Side-chain changes in a nanobody designed against the major cold shock protein

The nanobody covers a strand surface of the major cold shock protein that is rich in aromatic side chains, along with a short helix and neighbouring loops that supply charged and polar groups. All structures and binding effects described here are computed, and however reasonable they seem, none has been measured.

Target sequence: MTNGTVKWFNAEKGFGFITQENGTDVFAHFSEIQSNGFKSLDEGQKVSFDLEQGQRGLQATNICKIA

Starting nanobody sequence: QVQLQESGGGLVQAGGSLRLSCAASGSIASDNIMGWYRQAPGKEREFVAGISSGGRTNYADSVKGRFTISRDNAKNTVYLQMNSLKPEDTAVYYCAVLEIPDLGAGPREDDFKDYWGQGTQVTVSS

Folding the sequences together gives this model.
């Protein structure tokens, strides 16, 4: 489990990027957001997530909002 | 050019089951996210279920425990098994695919390509 800050997120397209604490950006798809309501993120939102290495790069999974 | 073709929709009584299929033709990147969305008359389109190339699944709360998404990567086909159908599940169901670009290249938003099917009607009678 890793922490990061949302770099940008397009709510209509349903994806964006999270910057990890180490500075590396990770792809985030809305379907991985764990929330009881609308699955979206805002720029600057703090999150926790797991990393998955895809064929085309790092993807965030099990994304939880922290603050 | 990628094209998506849904099938398996129809009319079913409440409590019944349907299995939707969506085959993607053409060349798509192996790293992608496939999903099902639905839109009822007068409502906004909503997410139903999604599945990654690695097999991770996610569901809308309204369908958890009743719907199961799966995929066949060799056929570029995604499925939705819909059980315990309710009249509120009545909608046009759309298949969608999001291609994942090279993430290490710092992609822009428009480097992500999405594709949508034409939709298949599901009607659940009481």
């Amino acid at each position: 489990m890793t922490n990061g800050t949302v770099k940008w997120f397009n709510a209509e397209k349903g994806f964006g990027f999270i910057t990890q604490e180490n500075g590396t950006d990770v792809f985030a798809h809305f379907s991985e957001i764990q929330s009881n309501g609308f699955k979206s993120l805002d720029e600057g939102q703090k999150v926790s997530f797991d990393l998955e290495q895809g064929q085309r790069g790092l993807q965030a999974t099990n994304i939880c909002k922290i603050a | 050019q990628v094209q998506l073709q849904e099938s398996g929709g129809g009319l079913v009584q409440a409590g019944g089951s349907l299995r939707l299929s969506c085959a993607a033709s053409g060349s798509i990147a192996s790293d992608n996210i496939m999903g099902w969305y639905r839109q009822a008359p007068g409502k906004e389109r909503e997410f139903v279920a999604g599945i990654s190339s690695g097999g991770r699944t996610n569901y809308a709360d309204s369908v958890k425990g009743r719907f199961t998404i799966s995929r066949d990567n060799a056929k570029n086909t995604v499925y939705l098994q819909m059980n315990s159908l309710k009249p509120e599940d009545t909608a046009v169901y759309y298949c969608a695919v999001l291609e994942i670009p090279d993430l290490g290249a710092g992609p822009r938003e428009d480097d992500f390509k999405d594709y949508w099917g034409q939709g298949t009607q599901v009607t659940v009678s009481s």

Residues are numbered sequentially along each chain, without an antibody numbering scheme. Of the binder's three variable loops, CDR1 meets target Gln55 and Arg56, CDR2 meets target Glu32, and CDR3 lies across target Phe15, Phe17 and Phe27. Every change is made in the binder, and each trial is compared with the baseline, the best design up to that point.

Trial 1 combines p.Asp31His, p.Ile33Glu and p.Pro101Lys. Binder Asp31 hydrogen-bonds to target Gln59 and the backbone of Gln55 and Arg56, Ile33 rests against target His29, and Pro101 grazes target Arg56. The variant scores far below the baseline, and no reliable binding arrangement emerges. Losing the aspartate's hydrogen bonds or putting a charge at a nonpolar contact could each contribute.

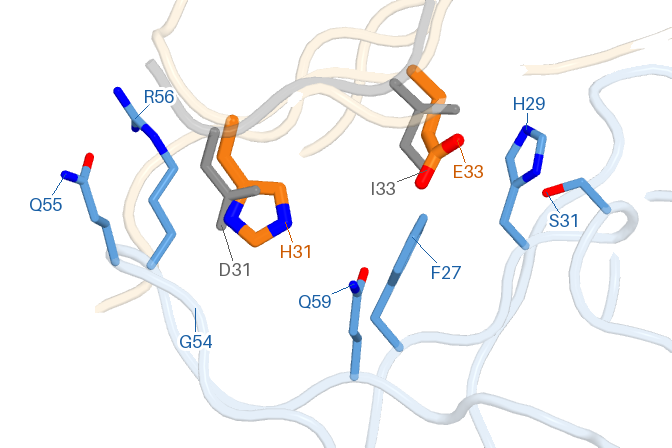
The changes p.Asp31His and p.Ile33Glu, with old side chains in gray, new ones in orange, and target residues including His29, Gln55, Arg56 and Gln59 in blue. In every panel, a dashed line is a polar contact in that particular model; only those that persist from model to model count as bonds in the text.

Trial 2 pairs p.Asn58Ser with p.Ile100His. Binder Asn58 touches target Ser31 and hydrogen-bonds to Glu32, while Ile100 contacts target Phe27 and bonds through its backbone to target Arg56. The result is a much poorer predicted binder whose placement is uncertain. Serine may be too short to reach the glutamate, and histidine too polar for the phenyl ring.

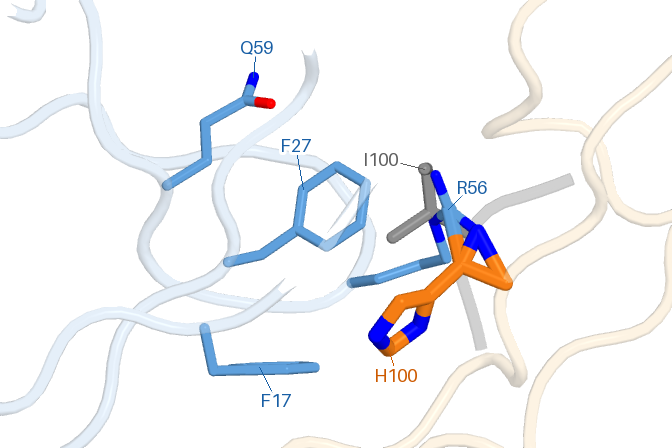
The change p.Ile100His beside target Phe17, Phe27, Arg56 and Gln59.

Trial 3 introduces p.Asn58Gly, p.Glu109Asp and p.Phe112Tyr. Binder Asn58 meets the target helix, and Phe112 sits against target Phe15, Phe17 and Phe27. Binder Glu109 touches target Trp8 and Phe15, hydrogen-bonds to Asn10 and forms a salt bridge with Lys13. This combination scores far below the baseline and yields no dependable complex. A hydroxyl may be hard to accommodate among the phenylalanines, although the other changes could matter as much.

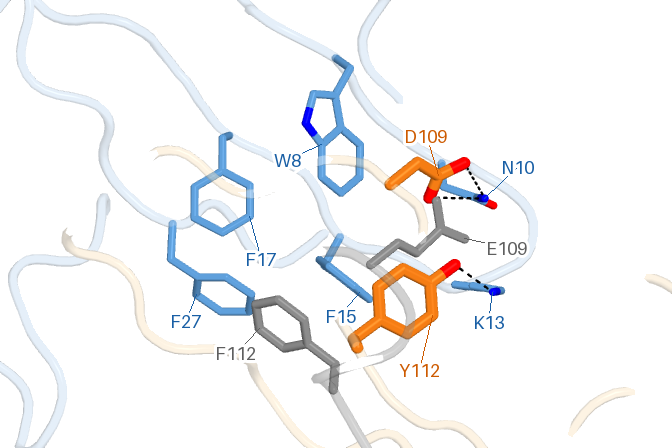
The changes p.Glu109Asp and p.Phe112Tyr among target Trp8, Asn10, Lys13, Phe15, Phe17 and Phe27.

Trial 4 makes the single change p.Ile100Leu, at the residue contacting target Phe27 and Arg56. It scores above the baseline and is carried forward. Leucine keeps both the ring contact and the backbone hydrogen bond. Elsewhere, binder Ile33 gains contact with target Phe27, and binder Leu103 loses contact with target Phe17. Moving the side-chain branch one carbon outward preserves hydrophobicity and may let the binder settle more closely around Phe27.

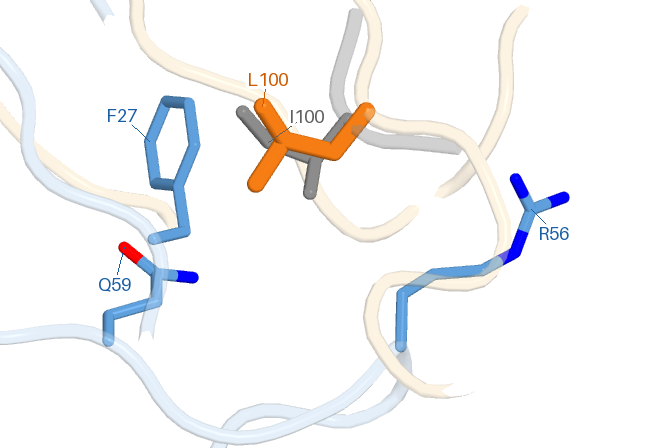
The change p.Ile100Leu with target Phe27, Arg56 and Gln59.

Trial 5 combines p.Asp31Arg, p.Asn58Glu and p.Leu98Met. The original residues engage, respectively, the target loop around Gln55, target Ser31 and Glu32, and target Phe15. The variant is a far poorer predicted binder, with no trustworthy placement. Charge repulsion is a plausible cause, since the new arginine would lie near target Arg56 and the new glutamate near target Glu32.

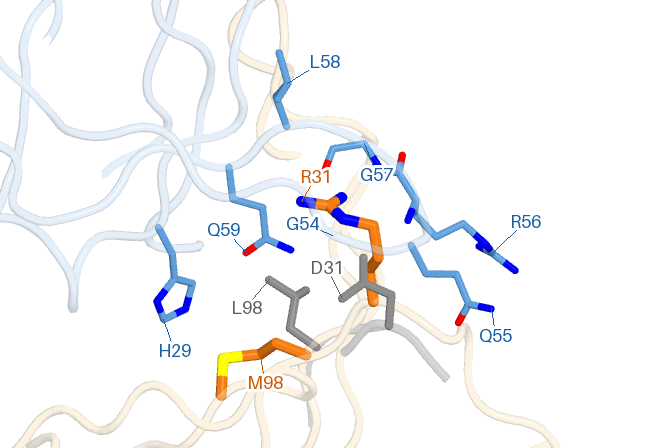
The changes p.Asp31Arg and p.Leu98Met, overlaid on the earlier design's pose, with target His29, Gln55, Arg56 and Gln59.

Trial 6 pairs p.Ser52Phe with p.Arg108Asn. Binder Ser52 only brushes target Glu52, and Arg108 has no persistent partner. The pair gives a better predicted binder and becomes the baseline. The new Phe52 lies against target His29 and Glu32, Asn108 lightly meets target Trp8, and binder Asp110 gains a salt bridge to target Lys13. The ring may fill unused space, while removing a positive charge may ease the approach to Lys13, but the two effects are not separated.

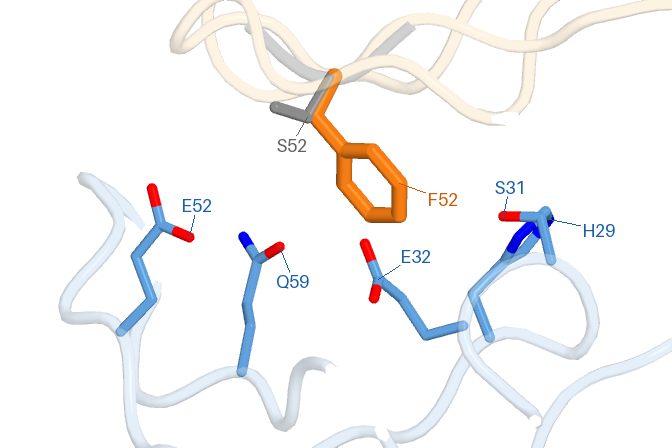
The change p.Ser52Phe near target His29, Glu32 and Glu52.

Trial 7 introduces p.Arg56Asn and p.Pro101Glu. Binder Arg56 forms a salt bridge with target Glu32 and touches Thr61, while Pro101 skims the target's own Arg56. The design scores far below the baseline, and its contacts cannot be assigned reliably. A short, neutral asparagine cannot preserve the salt bridge, and replacing proline may also loosen CDR3.

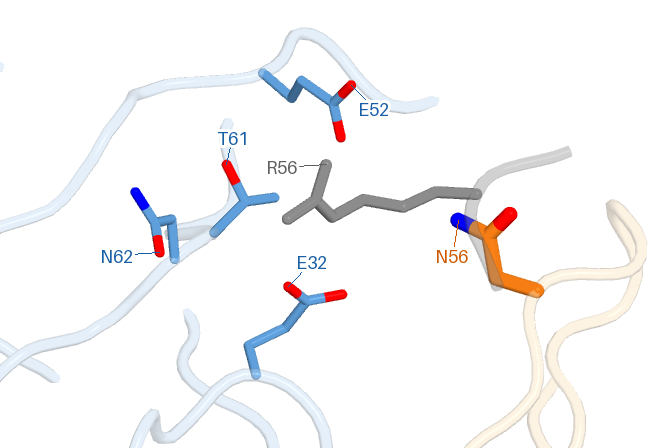
The change p.Arg56Asn with target Glu32, Glu52, Thr61 and Asn62.

Trial 8 tests p.Ser53Leu, at a serine with no consistent target contact. This is a much poorer predicted binder. The leucine reaches target Gln59, and binder Leu100 now leans on target Arg56 but loses its backbone hydrogen bond to that residue. The bond from binder Ser30 to target Gln55 also disappears. In this setting, the added packing appears to come at the expense of polar contacts along the target loop.

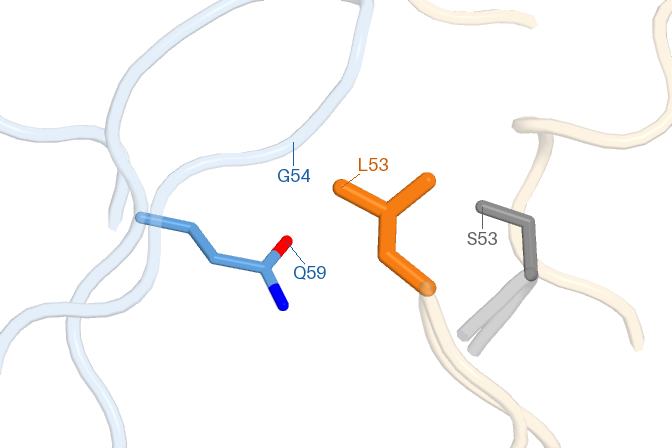
The change p.Ser53Leu beside target Gly54 and Gln59.

Trial 9 combines p.Ser53Leu with p.Gly54Ser and p.Glu109Thr. Binder Ser53 and Gly54 lack steady partners, and in this baseline Glu109 touches target Trp8 and Phe15 and hydrogen-bonds to Asn10. The variant scores above the baseline, and all three changes are kept. Leu53 now meets target Gln55, Ser54 grazes target Glu52, and Thr109 rests on target Lys13 and Phe15, while binder Asp110 loses its salt bridge to Lys13. The contrast with trial 8 suggests that the accompanying changes let the leucine sit differently, though no single change can be credited.

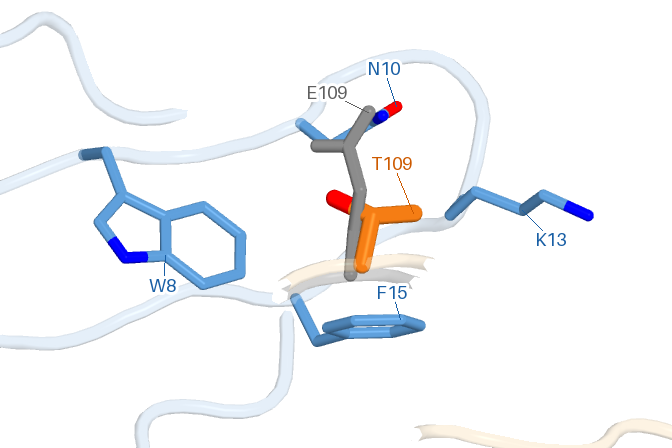
The change p.Glu109Thr among target Trp8, Asn10, Lys13 and Phe15.

Trial 10 makes p.Leu53Thr and p.Leu100Phe, replacing leucines that lie against target Gln55 and Phe27, respectively. The result scores far below the baseline, without a well-defined complex. Phenylalanine may be too bulky for a site that accommodates isoleucine and leucine, and threonine may fall short of Gln55.

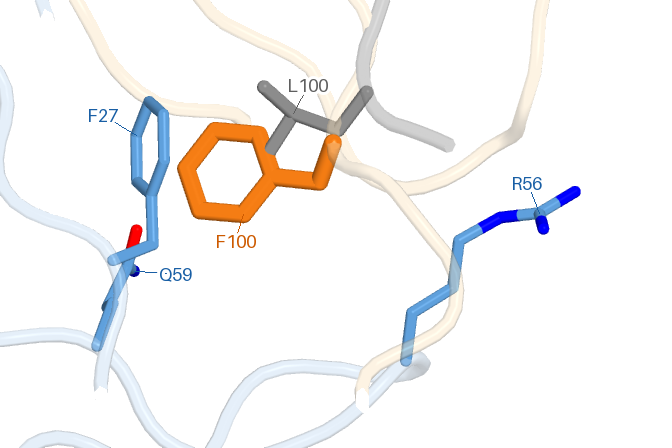
The change p.Leu100Phe with target Phe27, Arg56 and Gln59.

Trial 11 tests p.Phe52Leu, at the ring contacting target His29 and Glu32. The variant is a poorer predicted binder. Leucine makes only glancing contacts with target Glu32, Glu52, Gln59 and Thr61. Because this change stands alone, it suggests that hydrophobicity is not enough here and that the larger, flat ring fits the surface better.

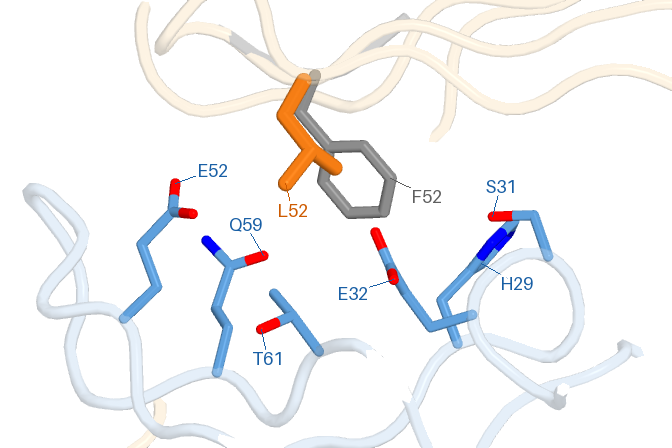
The change p.Phe52Leu near target His29, Glu32, Glu52, Gln59 and Thr61.

Trial 12 introduces p.Asn58Phe, p.Leu103Asp and p.Thr109His. Binder Asn58 bonds to target Glu32, and Thr109 touches target Lys13 and Phe15. In this baseline, binder Leu103 contacts target Phe17, Phe27, Arg56 and Gly57, with a hydrogen bond between its backbone and that of Arg56. The design scores far below the baseline and cannot be placed with confidence. Burying a carboxylate against phenyl rings is probably costly, as may be losing the asparagine's hydrogen bond.

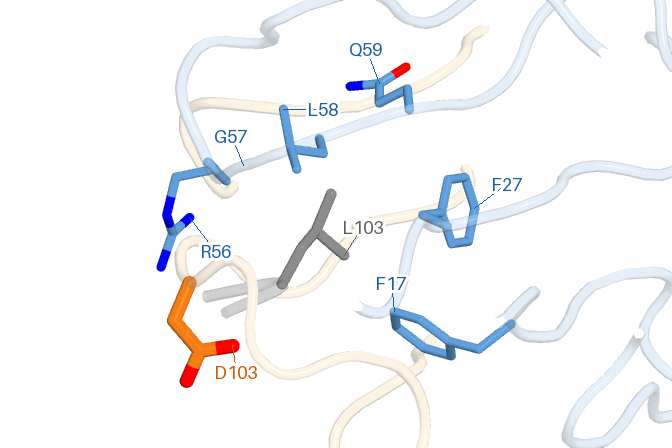
The change p.Leu103Asp, overlaid on the earlier design's pose, with target Phe17, Phe27, Arg56 and Gly57.

Trial 13 combines p.Arg56His, p.Asp102Ser and p.Gly104Tyr. Binder Arg56 pairs with target Glu32, while Asp102 and Gly104 lie at the fringe of target Arg56. A far poorer predicted binder results, with its orientation unresolved. Histidine is shorter than arginine and mostly neutral, so the salt bridge is probably lost, and replacing glycine may also distort CDR3.

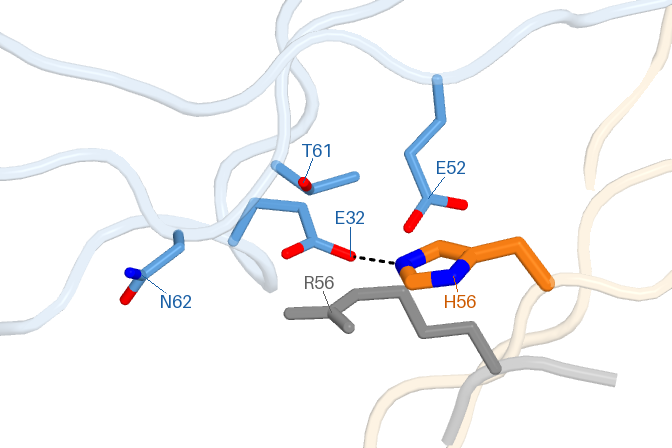
The change p.Arg56His with target Glu32, Glu52, Thr61 and Asn62.

Trial 14 tests p.Pro101Gln, at a proline that only skims target Arg56. This change alone scores far below the baseline and leaves no reliable complex. So marginal a contact does not explain the drop. Proline restricts backbone rotation and may hold the nearby binder residues Leu100 and Leu103 in position.

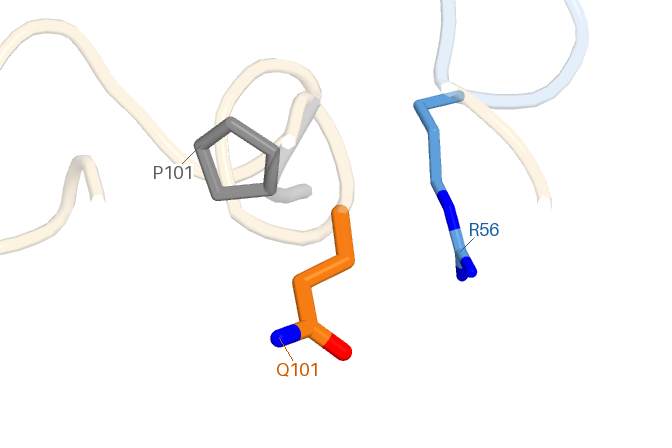
The change p.Pro101Gln beside target Arg56.

Trial 15 makes p.Pro101Ala at the same lightly contacting position. It too is a much poorer predicted binder of uncertain placement. Since small, nonpolar alanine fares like the larger, polar glutamine, loss of the proline's backbone constraint is a likelier cause than crowding or polarity.

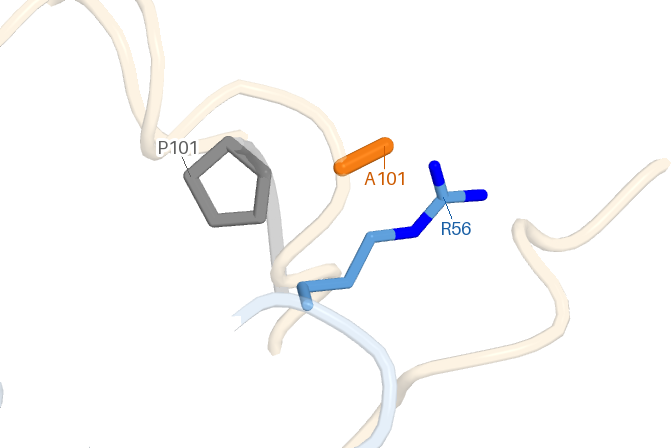
The change p.Pro101Ala beside target Arg56.

Trial 16 pairs p.Ser54Ala with p.Leu100Gln. Binder Ser54 brushes target Glu52, and Leu100 contacts target Phe27 and bonds through its backbone to target Arg56. The pair scores far below the baseline, and no dependable interface is modelled. A polar amide probably suits Phe27 less well than leucine does, although the lost serine hydroxyl may contribute.

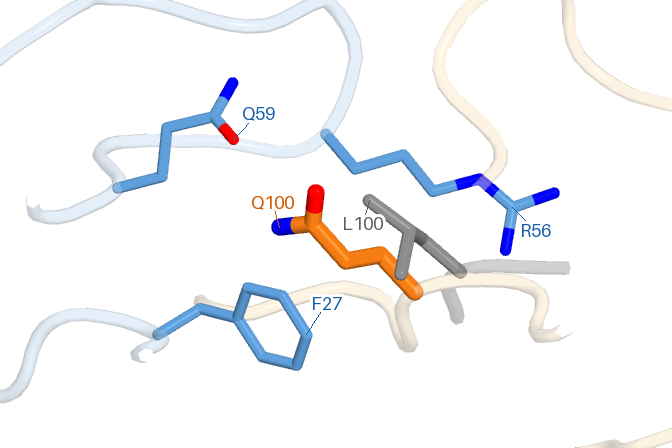
The change p.Leu100Gln with target Phe27, Arg56 and Gln59.

The best design overall comes from trial 9 and carries p.Ser52Phe, p.Ser53Leu, p.Gly54Ser, p.Ile100Leu, p.Arg108Asn and p.Glu109Thr. It is a far better predicted binder than the starting nanobody. Its interface is modelled with confidence and includes a salt bridge from binder Asp114 to target Lys13.

Final nanobody sequence: QVQLQESGGGLVQAGGSLRLSCAASGSIASDNIMGWYRQAPGKEREFVAGIFLSGRTNYADSVKGRFTISRDNAKNTVYLQMNSLKPEDTAVYYCAVLELPDLGAGPNTDDFKDYWGQGTQVTVSS

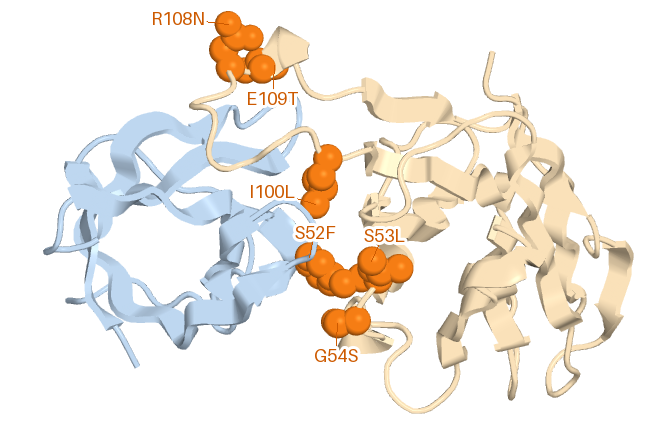
The whole final complex, with the target in pale blue, the binder in pale orange and the side chains that differ from the start as orange spheres.

The predictions favor a binder that covers target Phe15, Phe17 and Phe27 with nonpolar side chains, supplied here by binder Leu98, Leu100, Leu103, Pro107 and Phe112. Binder Ile33 extends this cover to target His29, and framework Tyr37 and Phe47 lie against target Phe30. Single changes give the clearest preferences in the binder: leucine over isoleucine at 100, phenylalanine over leucine at 52, and proline at 101, probably for loop shape.

Around this core, the favored designs keep matched polar partners: binder Ser30 and Asp31 at the target's Gln55 loop, and binder Arg56 and Asn58 at target Glu32. Binder Leu53 is favored only in the company of Ser54 and Thr109. The predictions argue against replacing binder Pro101 and, less directly because the changes come in groups, against polar or aromatic residues at binder position 100, a charge at 103, and loss of the acid at 31, the positive charge at 56 or the amide at 58.